Student: The target is a CDI immunity protein domain-containing protein from Bacillales, possibly just one domain of it. Its sequence is: MRSKLQEKDLLEQIHFPVIAFFNTVPSSNFMRTVEQMSVGIGTGINAVDCSFPDDVEEDEEKFDGVRFSVHDEEVILNYVTFYYYLNLACKNYVDAFPDDRNELENYLSSIRKRYLH

The starting design, a 64-residue minibinder, is: PSEFSGFLSSLGNEEASIELIRAIEEDIEELIEEEGEEDEDVKEIVRGFTWIIDFLAKIYEELQ

Predicted complex (target, then binder):
Amino acid sequence: MRSKLQEKDLLEQIHFPVIAFFNTVPSSNFMRTVEQMSVGIGTGINAVDCSFPDDVEEDEEKFDGVRFSVHDEEVILNYVTFYYYLNLACKNYVDAFPDDRNELENYLSSIRKRYLH
Amino acid sequence: PSEFSGFLSSLGNEEASIELIRAIEEDIEELIEEEGEEDEDVKEIVRGFTWIIDFLAKIYEELQ
């Protein structure tokens, strides 16, 4: 299957943990991963992680945005930039799995309402 | 809306990039030992990790 994101999709090279995350999520777990994002829950796959503000413990430093990491390399995206990468990954997923289009669009709509007003 | 980056940058640092690459190689070996290389989910994860390695190596060649 084609990668969900490509190097040419990067807005900045320091965003590479975002591509690492979306390209590492197995296709079998992609819909669940996006569903979790729609309710503010991140996912970890070995050393690759996506975290939302509500994923952290109360005694940990809060952040605003969506955090992506590979080991100690991390980036925190504002929600507009996060949605850019998410939407592009979803388009590439649907190209391979067109039957999931409507359900995925529902999750994207929820994400827009939750974070992008 | 601002982007915030709280990380140790490996981009433009050969030693840090080599250490990150080696850490990812260890992740691949551990995953295969624990889950088996024939599993389709494992294959997709390994491809993702391989992308990271190739990306880091390419950036260092471009910065030379």

Where do they meet?

Tutor: The binder's second helix lies against target Glu7, Phe16, Ala20 and the stretch from Thr24 to Ser28. Its first helix meets target Val70 and His71, and its opening loop reaches Ile14 and Glu73. All structures and binding effects here are computed, not measured.

Student: Take binder substitution Phe4Trp. Does this variant bind less well than the incumbent, our best design so far?

Tutor: No, it is predicted to bind about as well. Phe4, in the opening loop, only grazes target Ile76, and the larger tryptophan finds no lasting contact. The starting design stays.

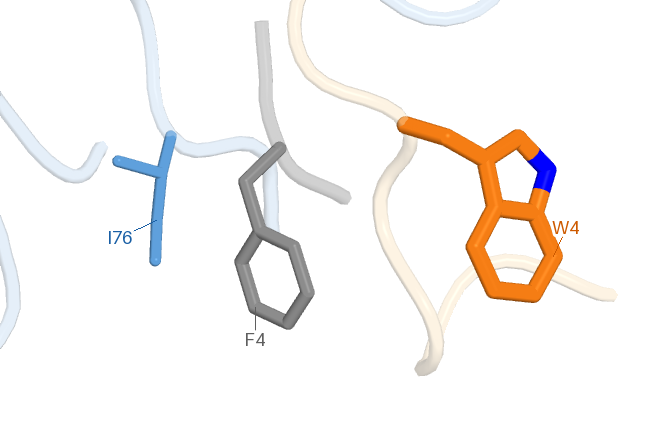
Phe4Trp near target Ile76, with the old side chain gray, the new one orange and target residues blue. These views use one predicted model apiece and draw its polar contacts as dashes; the text goes by what most predictions agree on, which may be fewer bonds.

Student: Does Glu3Tyr bind more tightly than the incumbent?

Tutor: No, predicted binding is essentially unchanged. Binder Glu3 brushes target His15 and Ile76 through Asn78. Tyrosine swaps the charge for a ring but settles on nothing, so it isn't kept.

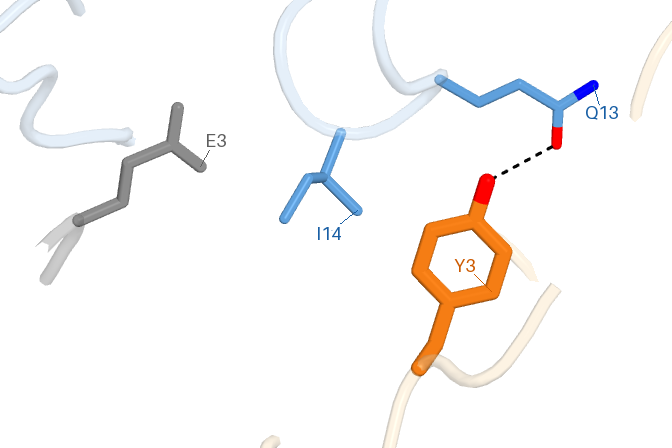
Glu3Tyr with target Gln13 and Ile14, the old binder overlaid on the new pose.

Student: With Asp27Tyr, would the binder hold on more firmly?

Tutor: No, about as firmly in the model. Asp27, in the binder's first helix, hydrogen-bonds to target His71. Tyrosine gives that up to rest on target Ala47, while contacts from binder Glu44, Ile45 and Ile52 drop away. The new packing may offset those losses, but the incumbent stands.

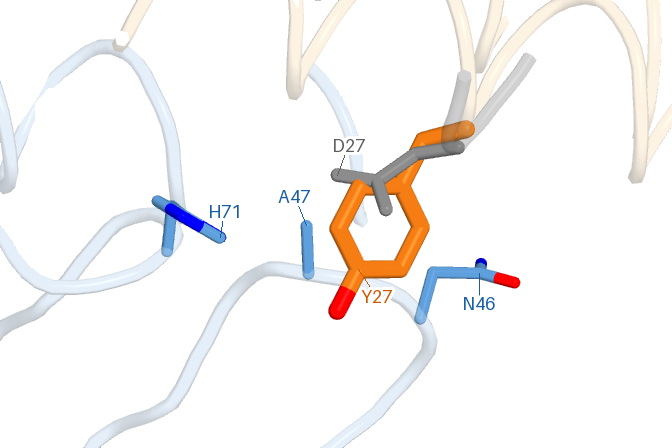
Asp27Tyr with target Asn46, Ala47 and His71.

Student: Does Ser5Glu+Ile45Leu bind less well?

Tutor: Yes, predicted binding is weaker. Binder Ser5 hardly reaches the target, and glutamate makes no stable contact. Binder Ile45, in the second helix, sits against target Thr24, Pro26 and the target's own Ile45. Leucine, branching farther out, misses the last of these, and binder Ile24 loses target Val70. Poorer fit at 45 is plausible, though the substitutions aren't separated.

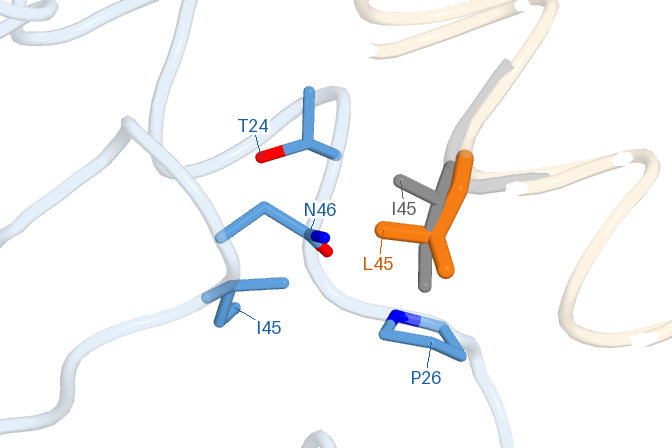
Binder Ile45Leu with target Thr24, Pro26, Ile45 and Asn46.

Student: Does Phe7Leu+Ile45Phe bind more tightly?

Tutor: No, it is expected to bind more weakly. Shrinking binder Phe7, in the loop, removes its packing on target Ile14. Phe45 keeps isoleucine's partners and adds target Asn46, but binder Phe49 loses Asn46, and binder Ile24 and Ile52 lose target Val70. The bulky ring may displace its neighbours, or the loop's loss may matter more. Neither pair is kept.

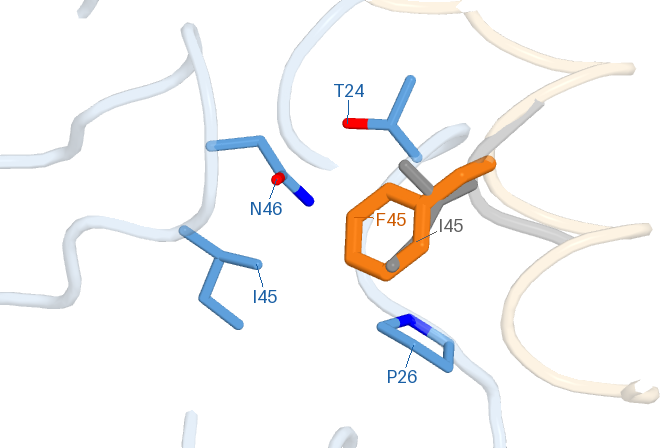
Binder Ile45Phe with target Thr24, Pro26, Ile45 and Asn46.

Student: Would Pro1Met+Phe4Ile give a firmer hold?

Tutor: No, the computed hold is much the same. Binder Pro1 and Phe4 only skim target Asn78 and Ile76, and neither replacement stays in touch. Binder Ser10 gains packing on target Glu73, too little, apparently, to unseat the incumbent.

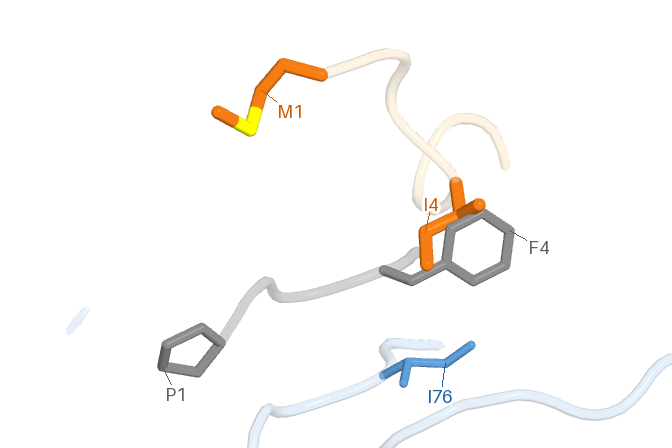
Pro1Met+Phe4Ile with target Ile76, the old binder overlaid on the new pose.

Student: Does Glu3Val bind less well?

Tutor: No, just as well, by prediction. Valine loses the glutamate's glancing contacts, and binder Ser10 again rests on target Glu73. Charged, aromatic and small hydrophobic side chains all seem acceptable at 3. We still have the starting design.

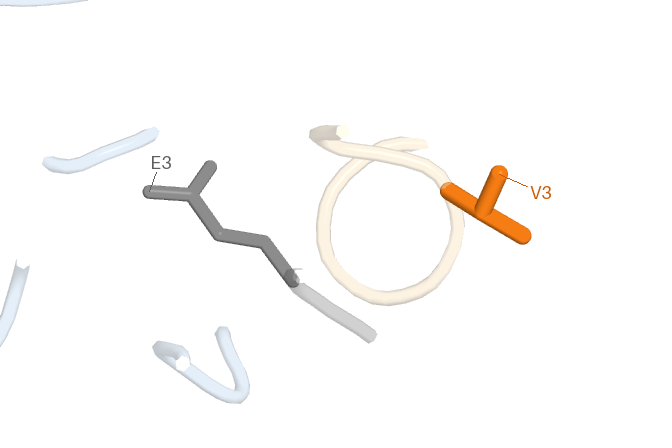
Glu3Val, the old binder overlaid on the new pose, with no target residue near enough to draw.

Student: Is binding tighter with Glu62Ser?

Tutor: No, it is modelled as essentially unchanged. Glu62, near the end of the binder's second helix, just brushes target Gln13, and the shorter serine falls out of reach. That touch seems dispensable, and the incumbent remains.

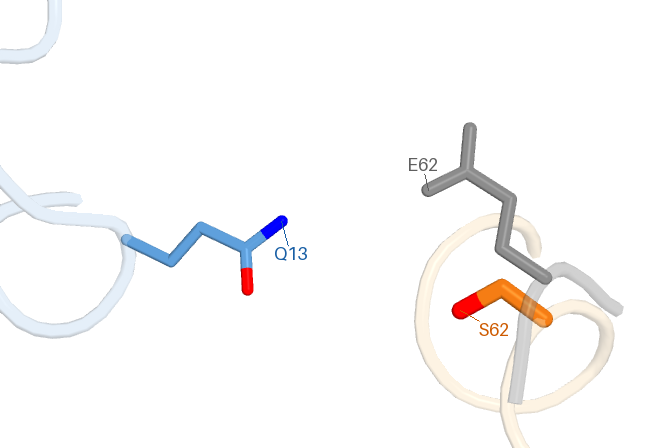
Glu62Ser with target Gln13.

Student: Would the binder grip more firmly with Phe4Trp+Leu31Phe?

Tutor: No, less firmly in the prediction, so it is dropped. Binder Trp4 now lies on target Val75, while position 31, in the first helix, only grazes target Asn46 with either side chain. Binder Phe49 gains target Ala47, and binder Phe7 replaces Leu11 against target Phe16. These contacts don't clearly explain the decline. Phe4Trp alone is neutral, which suggests Leu31Phe or the combination.

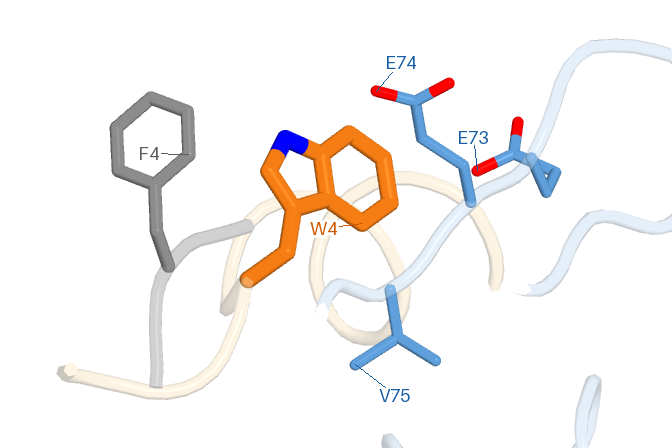
Phe4Trp with target Glu73, Glu74 and Val75, the old binder overlaid on the new pose.

Student: Does Ile52Thr bind less well?

Tutor: No, it is predicted to bind better, and becomes the incumbent. Ile52, midway along the binder's second helix, touches target Ala20 and Val70. Threonine keeps Ala20 and trades Val70 for Phe16, while binder Phe49 gains target Ala47.

Student: Why would a polar residue suit such hydrophobic neighbours?

Tutor: Threonine branches like isoleucine and retains a methyl group, but is smaller. No hydrogen bond to the target appears, so my inference is that less bulk lets the helix seat better.

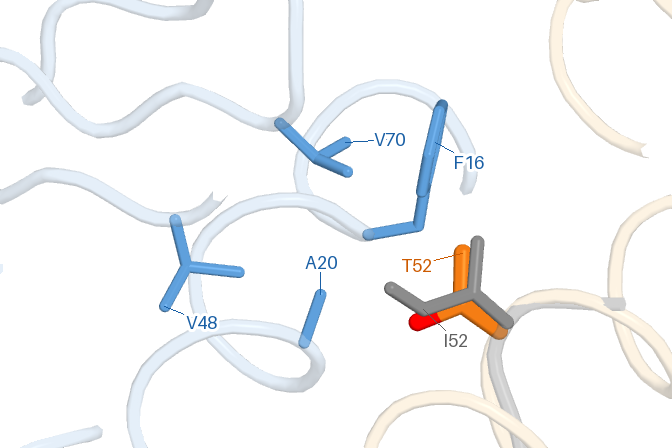
Ile52Thr with target Phe16, Ala20, Val48 and Val70.

Student: Does Ser9Gln+Phe55Val bind more tightly than this incumbent?

Tutor: No, predicted binding is far weaker. Binder Ser9 hydrogen-bonds to target Glu73 in the incumbent, and glutamine doesn't. Phe55, in the second helix, spans target Glu7, Leu10, Gln13 and Phe16, whereas valine reaches only Glu7. Binder Trp51 loses target Phe16, and Phe49 loses Ala47. Binder Phe7 gains target Glu73, and binder Glu62 bonds to target Gln13 but nears the like-charged Glu7. Losing the ring probably leaves a hydrophobic patch uncovered, though Ser9Gln may contribute.

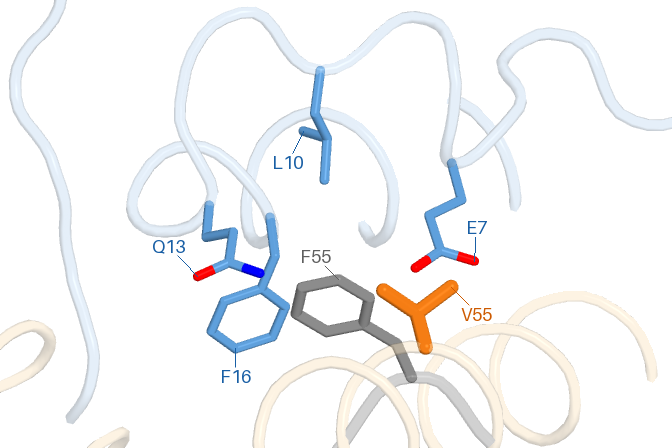
Phe55Val with target Glu7, Leu10, Gln13 and Phe16.

Student: Would Ile24Pro+Phe55Ser hold on more firmly?

Tutor: No, far less firmly by computation. The complex has no trustworthy placement, so new contacts can't be read. Binder Ile24 normally rests on target Val70, and a mid-helix proline tends to break backbone hydrogen bonding. Serine removes the broad ring at 55. Either could be damaging, and the Ile52Thr design stays.

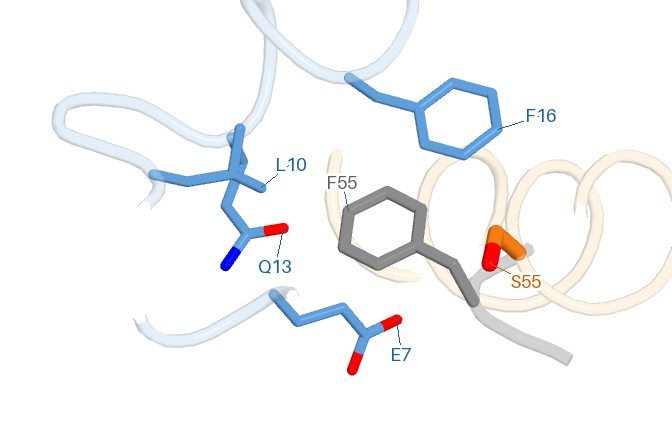
Phe55Ser with target Glu7, Leu10, Gln13 and Phe16.

Student: Does Phe4Arg bind less well?

Tutor: No, it is expected to do about as well. In this incumbent, binder Phe4 has no persistent partner, nor does arginine acquire one. A charge presumably matters little out there, and it isn't adopted.

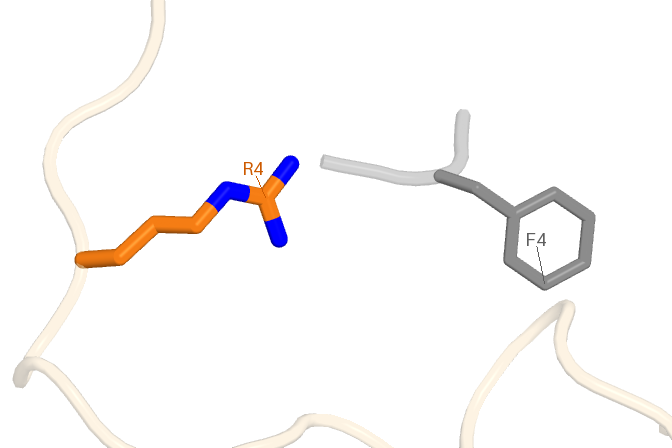
Phe4Arg, the old binder overlaid on the new pose, with no target residue near enough to draw.

Student: Does Leu11Val bind more tightly?

Tutor: No, the predicted strength hardly moves. Leu11, in the binder's loop, nestles against target Gln13, Ile14 and Phe16, and the shorter valine loses them all. The contacts don't explain why that costs nothing evident, but they show that touching the target needn't make a residue essential. Leucine stays.

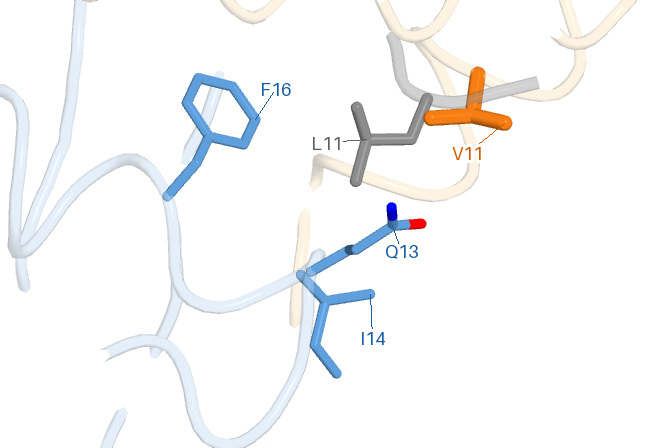
Leu11Val with target Gln13, Ile14 and Phe16.

Student: Would Phe49Tyr give a firmer hold?

Tutor: Yes, a firmer one in the model, and it joins Thr52 in the incumbent. Phe49, in the binder's second helix, lies on target Thr24, Asn46 and Ala47. Tyrosine lets go of Asn46, keeps the other two and hydrogen-bonds to the Ala47 backbone. The likely benefit is that its hydroxyl finds a polar partner while the ring still packs.

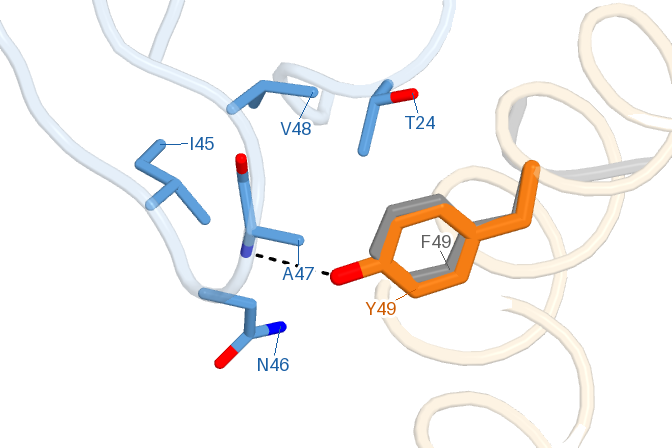
Phe49Tyr with target Thr24, Ile45, Asn46, Ala47 and Val48.

Student: Does Glu3Val+Glu14Pro bind less well?

Tutor: No, predicted binding improves, and both are carried forward. Contacts offer no explanation: binder position 3 shifts from grazing target Asn78 to grazing Ile76, and binder position 14 has no steady partner before or after. Proline can suit the start of a helix, where 14 sits, and the pair removes two negative charges facing an acidic target. Glu3Val alone is neutral in the starting design, which hints at Pro14 without isolating it.

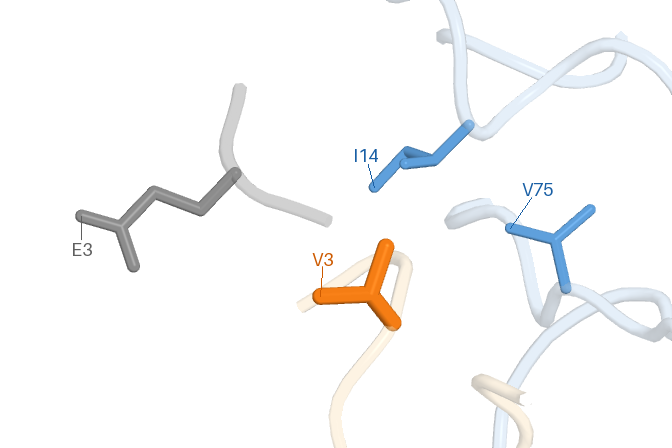
Glu3Val with target Ile14 and Val75, the old binder overlaid on the new pose.

Student: Does Ile24Leu bind more tightly?

Tutor: No, computed binding is about the same. Leucine keeps binder Ile24's contact with target Val70 and adds His71, while binder Leu20 also reaches Val70. Either hydrophobic shape seems to serve, so the incumbent is retained.

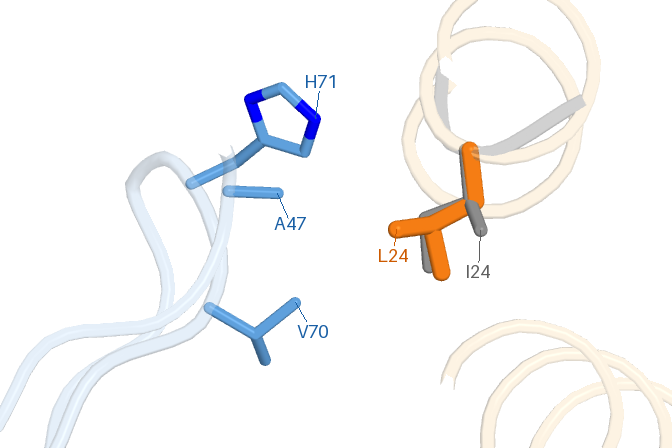
Ile24Leu with target Ala47, Val70 and His71.

Student: Which design is best overall?

Tutor: The one carrying Glu3Val+Glu14Pro+Phe49Tyr+Ile52Thr, with a confidently modelled interface and far better predicted binding than the start: PSVFSGFLSSLGNPEASIELIRAIEEDIEELIEEEGEEDEDVKEIVRGYTWTIDFLAKIYEELQ

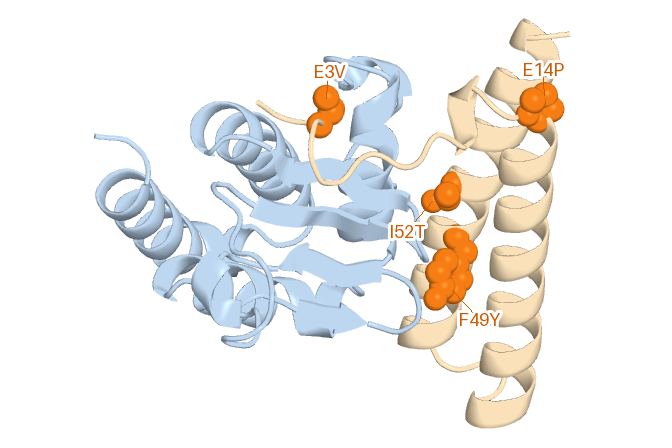
The final complex, with the target pale blue, the binder pale orange and the side chains that differ from the start as orange spheres.

Student: So what does this target want from a binder?

Tutor: The predictions favor a well-fitted second helix: compact threonine at binder 52 against target Phe16 and Ala20, and tyrosine at 49 bonding to the target's Ala47 backbone. They also support keeping Phe55 over target Leu10 and Phe16, and Ile45 against target Thr24 and Pro26, although those two are changed only in pairs.

Around them, binder Trp51 and Leu56 cover target Phe16, Lys58 forms a salt bridge with target Glu7, Asp41 and Glu44 bond to target Ser28 and Ser27, and Ser10 bonds to target Glu73. None of these is varied, so their importance is inferred. Binder 24 accepts isoleucine or leucine against target Val70, and Pro14 is favored together with Val3.

The predictions argue against the pairs that shrink 55, reshape 45, enlarge 31 or put proline at 24, and they offer little reward for changing binder 3, 4, 11, 27 or 62 alone.